# Side-chain substitutions in an antibody against a DUF2190 protein

The starting design is an antibody Fv modelled against a DUF2190 family protein from Micrococcales, possibly a single domain of it. All structures and binding outcomes here come from computation, not measurement.

Target: MKNEYMRPATELSLPVVAGTVSGDPVRVGVVNGVAATDRDAGGNPAGSATVVTDARSYEYEVAGAIAGPFTPVFLTARAGATAPVLSVTGTGAPWGYTVPKVGETGVRAATSGKAIVRPAQV

Starting design: VH: QVQLVQSGAEVKKPGASVKVSCKASGYDFTKYFIHWVRQAPGQGLEWMGRILIKFDLIKYAPRLQDRVTMTRDTSTSTVYMELSSLRSEDTAVYYCASDYGRGFYWGQGTTVTVSS VL: DVVMTQSPLSLPVTLGQPASISCKSSQSMENPFGLTSMNWFQQRPGQSPRRLIYQVSRRAPGVPDRFSGSGSGTDFTLKISRVEAEDVGVYYCLQHYDGLYLFGQGTRLEIK

Antibody residues carry H: (heavy) or L: (light) and are numbered sequentially along each chain; unprefixed residues are the target's. H:Phe55 lies against Val34, Ala36 and Tyr58, H:Arg50 pairs with Glu11, and H:Arg102 hydrogen-bonds to the backbone of Asp40 and Asn44. Each variant is compared with the template, the best design so far.

## Threonine in place of L:His96

What does a smaller polar residue do in CDR-L3? It is predicted to improve binding and joins the template. Histidine had no steady contact, whereas threonine hydrogen-bonds to the Gly43 backbone, plausibly anchoring that loop. The pose also shifts, bringing L:Leu35 onto Pro45.

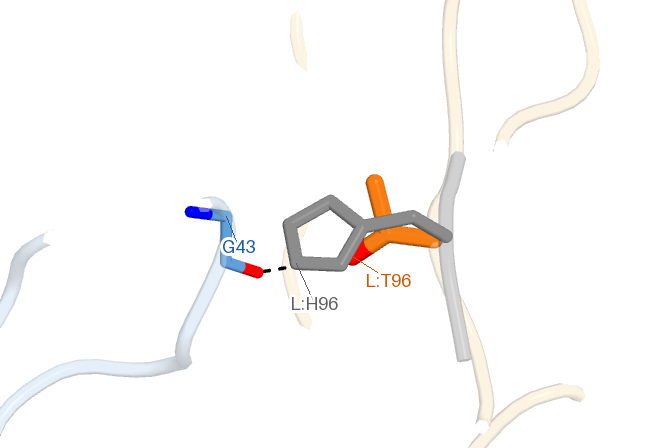
Threonine (orange) replaces L:His96 (gray) near target Gly43 (blue), with the old binder overlaid on the new pose. Here and below, any dashes link polar atoms that lie close in one sampled model; the text goes by what most predictions agree on, which may be fewer bonds.

## Phenylalanine in place of H:Leu57

Can this CDR-H2 position take a ring? The variant is expected to be a much weaker binder. Leucine rested against Glu11 and Val52; with phenylalanine, no reliable pose emerges, perhaps because of crowding.

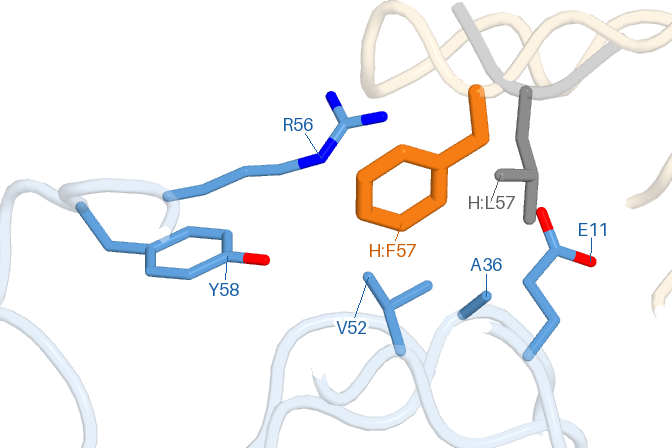
Phenylalanine replacing H:Leu57, with Glu11, Val52 and Arg56.

## Tyrosine in place of H:Leu57

What if the ring carries a hydroxyl? The predicted effect is negative. Tyrosine hydrogen-bonds to Glu11 and touches Val52 and Arg56, but the pose moves and H:Phe55 loses Ala36 and Arg56. The new bond may only partly offset the bulk.

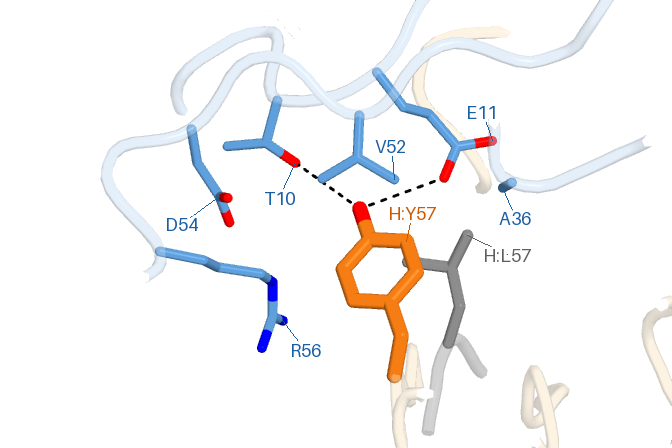
Tyrosine replacing H:Leu57, with Glu11, Val52 and Arg56.

## Tyrosine in place of L:Leu35

How does tyrosine fare in CDR-L1? It scores far below the template. Leucine sat against Pro45, while tyrosine meets Ser13 and Pro15 in a shifted pose, suggesting that the ring fits poorly where leucine was.

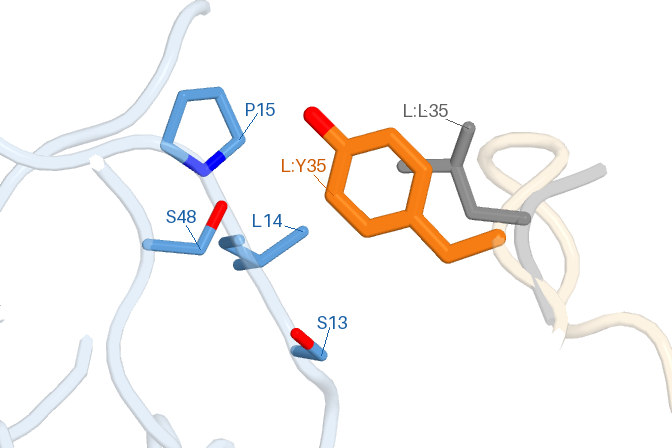
Tyrosine replacing L:Leu35 near Ser13 and Pro15, with the old binder overlaid on the new pose.

## Leucine in place of H:Phe33

Does CDR-H1 need an aromatic here? Leucine is predicted to impair binding. It keeps phenylalanine's contact with Thr37 but loses Gly42. A flat ring probably covers glycine's exposed backbone better than a branched chain does.

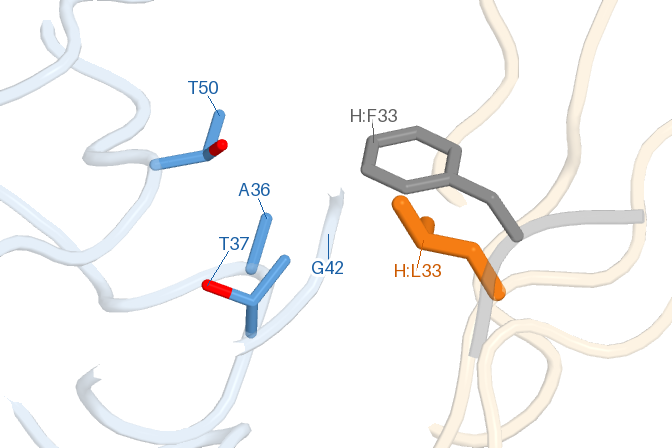
Leucine replacing H:Phe33, with Thr37 and Gly42.

## Glutamate in place of H:Phe55

How does a charge behave in this part of CDR-H2? It is predicted to be strongly deleterious. Phenylalanine covered Val34, Ala36 and Tyr58, and the variant has no dependable pose. That largely nonpolar patch would offer a carboxylate little compensation for shedding water.

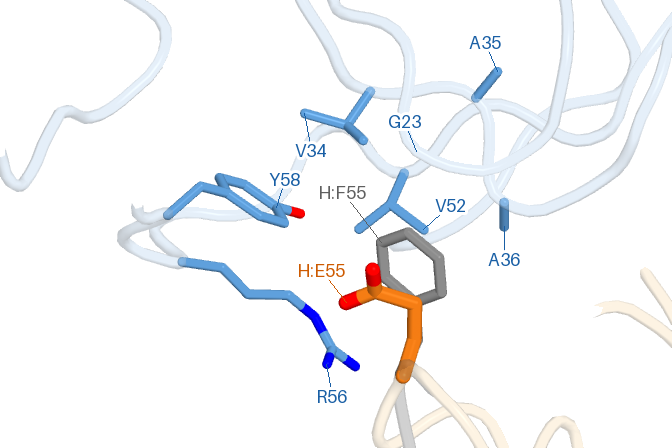
Glutamate replacing H:Phe55, overlaid on the earlier pose near Val34, Ala36 and Tyr58.

## Glutamine in place of H:Phe33

Can a polar chain serve against Thr37 and Gly42? This variant scores far below the template and cannot be placed with confidence. Glutamine gives up both the ring and the hydrophobicity, which may explain why it fares worse than leucine.

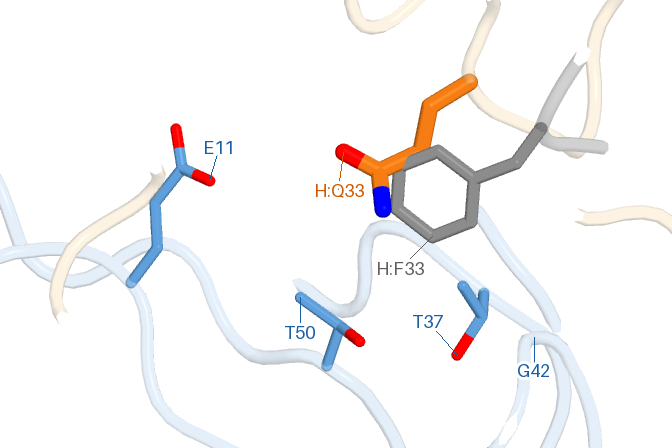
Glutamine replacing H:Phe33, with Thr37 and Gly42.

## Asparagine in place of L:Tyr101

Will a shorter hydrogen-bonding residue do in CDR-L3? The predicted effect is strongly negative, and the pose becomes uncertain. Tyrosine bonded to the Gly42 backbone; asparagine probably lacks both its reach and its bulk.

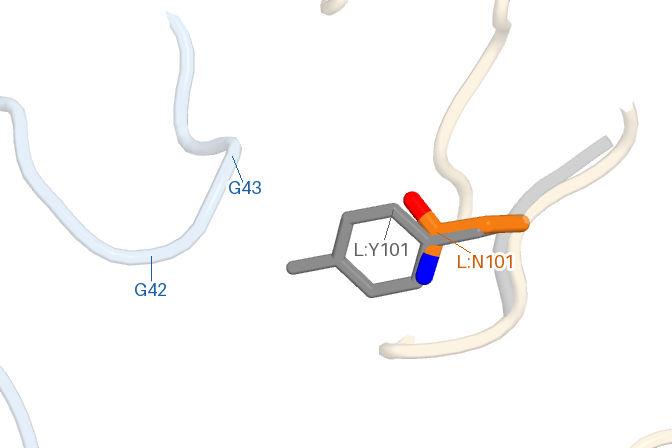
Asparagine replacing L:Tyr101, overlaid on the earlier pose near Gly42 and Gly43.

## Histidine in place of H:Lys59

What does histidine offer Glu11 from CDR-H2? The substitution is predicted to be neutral, so lysine stays. Histidine keeps lysine's packing and adds a hydrogen bond to Glu11, but H:Arg50 loses its salt bridge there and L:Tyr101 its bond to Gly42. Gains and losses may cancel.

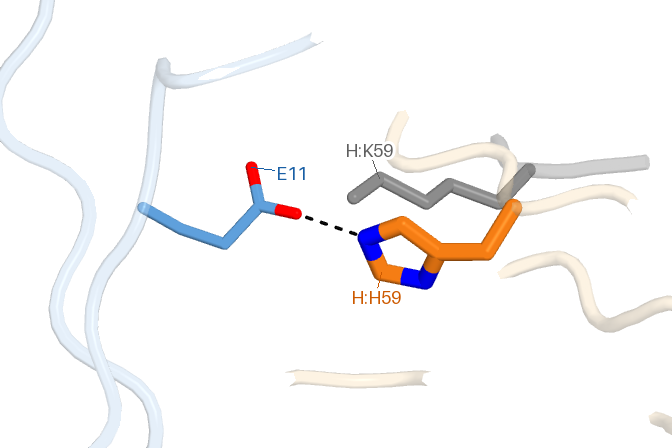
Histidine replacing H:Lys59, with Glu11.

## Arginine in place of L:Ser37

How does a long, charged side chain suit this CDR-L1 site? A much weaker binder is expected, with no convincing pose. Serine bonded to the Gly43 backbone and nestled against Pro45, a close approach that probably leaves no room for arginine.

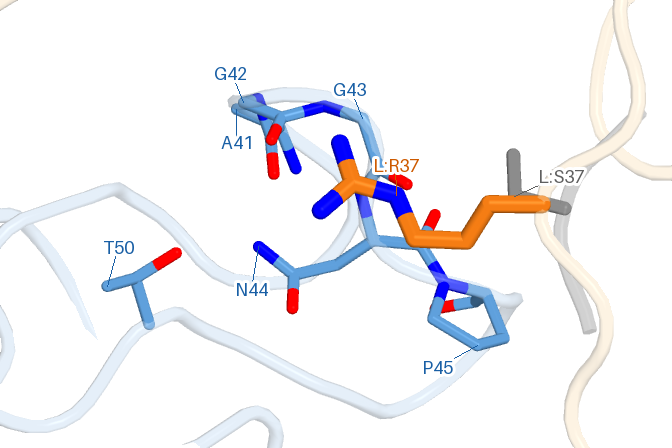
Arginine replacing L:Ser37, overlaid on the earlier pose near Gly43 and Pro45.

## Tyrosine in place of L:Phe33

Does a hydroxyl matter on this CDR-L1 ring? The substitution is predicted to be beneficial and enters the template. Tyrosine keeps Pro15 and loses Leu14, while L:Gln55 gains a bond to the Pro45 backbone. The hydroxyl has no evident target partner, so the cause is unclear.

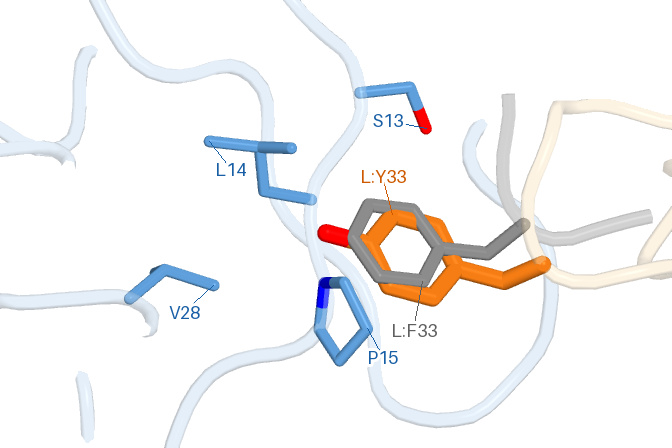
Tyrosine replacing L:Phe33, with Leu14 and Pro15.

## Valine in place of L:Tyr33

Is the ring itself needed? Valine scores about level with the template, which keeps tyrosine. It still touches Pro15; L:Asn31 picks up Ser13 and Pro45, while L:Gln55 loses its new bond. A small nonpolar contact apparently suffices.

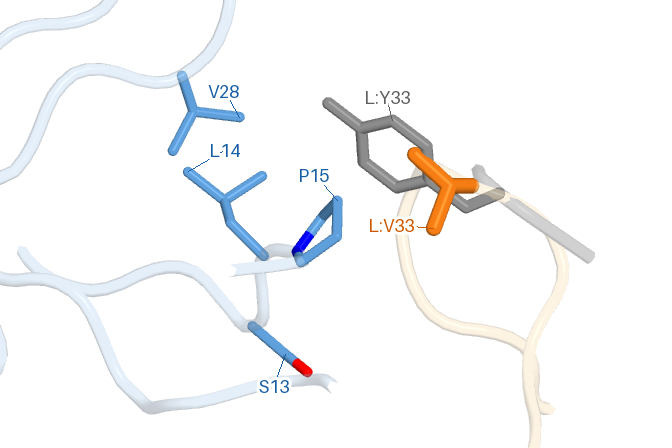
Valine replacing L:Tyr33, with Ser13 and Pro15.

## Serine in place of L:Thr36

What does removing a methyl group do in CDR-L1? The variant is expected to be a stronger binder and becomes the template. Both residues only graze Pro45, so direct contact does not explain it. Elsewhere, H:Phe33 regains a contact with Thr37.

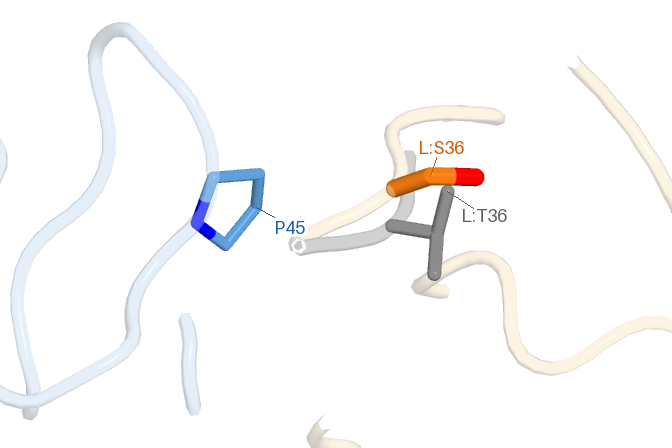
Serine replacing L:Thr36, with Pro45.

## Phenylalanine in place of L:Leu35

Can a ring without a hydroxyl take over leucine's contact with Pro45? It is predicted to impair binding severely and yields no trustworthy pose. Together with the tyrosine result, this points to ring size or shape as the problem.

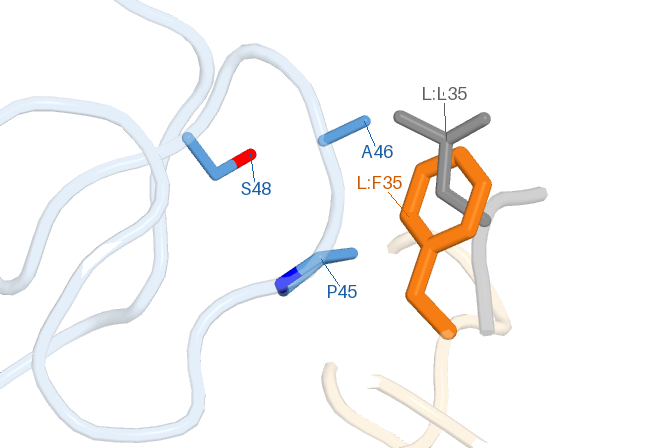
Phenylalanine replacing L:Leu35, with Pro45 and Ala46.

## Lysine in place of H:Arg102

Are the two cations interchangeable in CDR-H3? The predicted effect is neutral, and arginine is retained. Lysine loses arginine's packing against Asp40 but keeps the bond to its backbone, which may be the contact that counts.

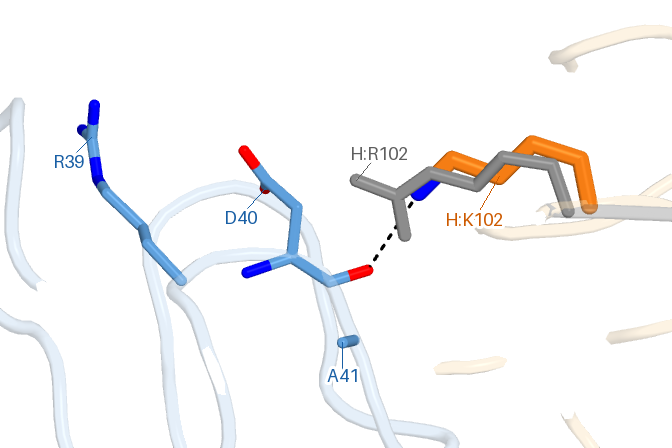
Lysine replacing H:Arg102, with Asp40.

## The final design

The best design carries L:Thr96, L:Tyr33 and L:Ser36. It is expected to be a much stronger binder than the start, although its modelled interface is only moderately certain.

Final design: VH: QVQLVQSGAEVKKPGASVKVSCKASGYDFTKYFIHWVRQAPGQGLEWMGRILIKFDLIKYAPRLQDRVTMTRDTSTSTVYMELSSLRSEDTAVYYCASDYGRGFYWGQGTTVTVSS VL: DVVMTQSPLSLPVTLGQPASISCKSSQSMENPYGLSSMNWFQQRPGQSPRRLIYQVSRRAPGVPDRFSGSGSGTDFTLKISRVEAEDVGVYYCLQTYDGLYLFGQGTRLEIK

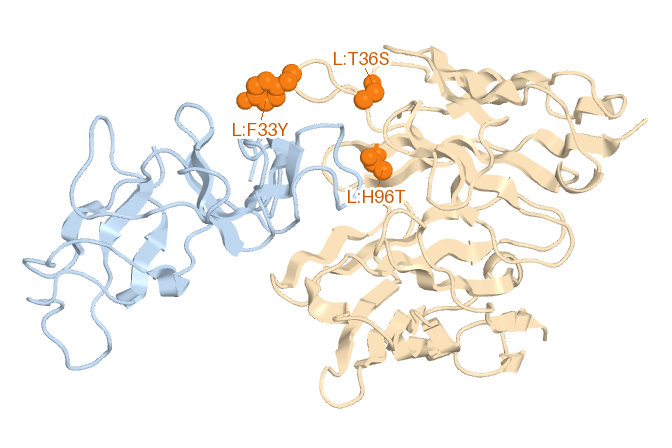
The final complex, with the target pale blue, the binder pale orange and the substituted side chains as orange spheres.

## What this target wants

The predictions favor a close fit around the loop from Asp40 to Pro45, with hydrogen bonds to its backbone. Small hydroxyl residues at L:37 and L:96 engage Gly43, tyrosine at L:101 reaches Gly42, and arginine or lysine at H:102 holds Asp40. L:Gln55 also bonds to this loop but was never varied.

For packing, they favor phenylalanine at H:33 against Thr37 and Gly42, phenylalanine at H:55 over Val34 and Ala36, and leucine at H:57 and L:35 against Val52 and Pro45, respectively. Tyrosine or valine suits L:33, lysine or histidine suits H:59, and serine is preferred at L:36.

They argue against rings at H:57 and L:35, arginine at L:37, asparagine at L:101, glutamate at H:55, and leucine or especially glutamine at H:33.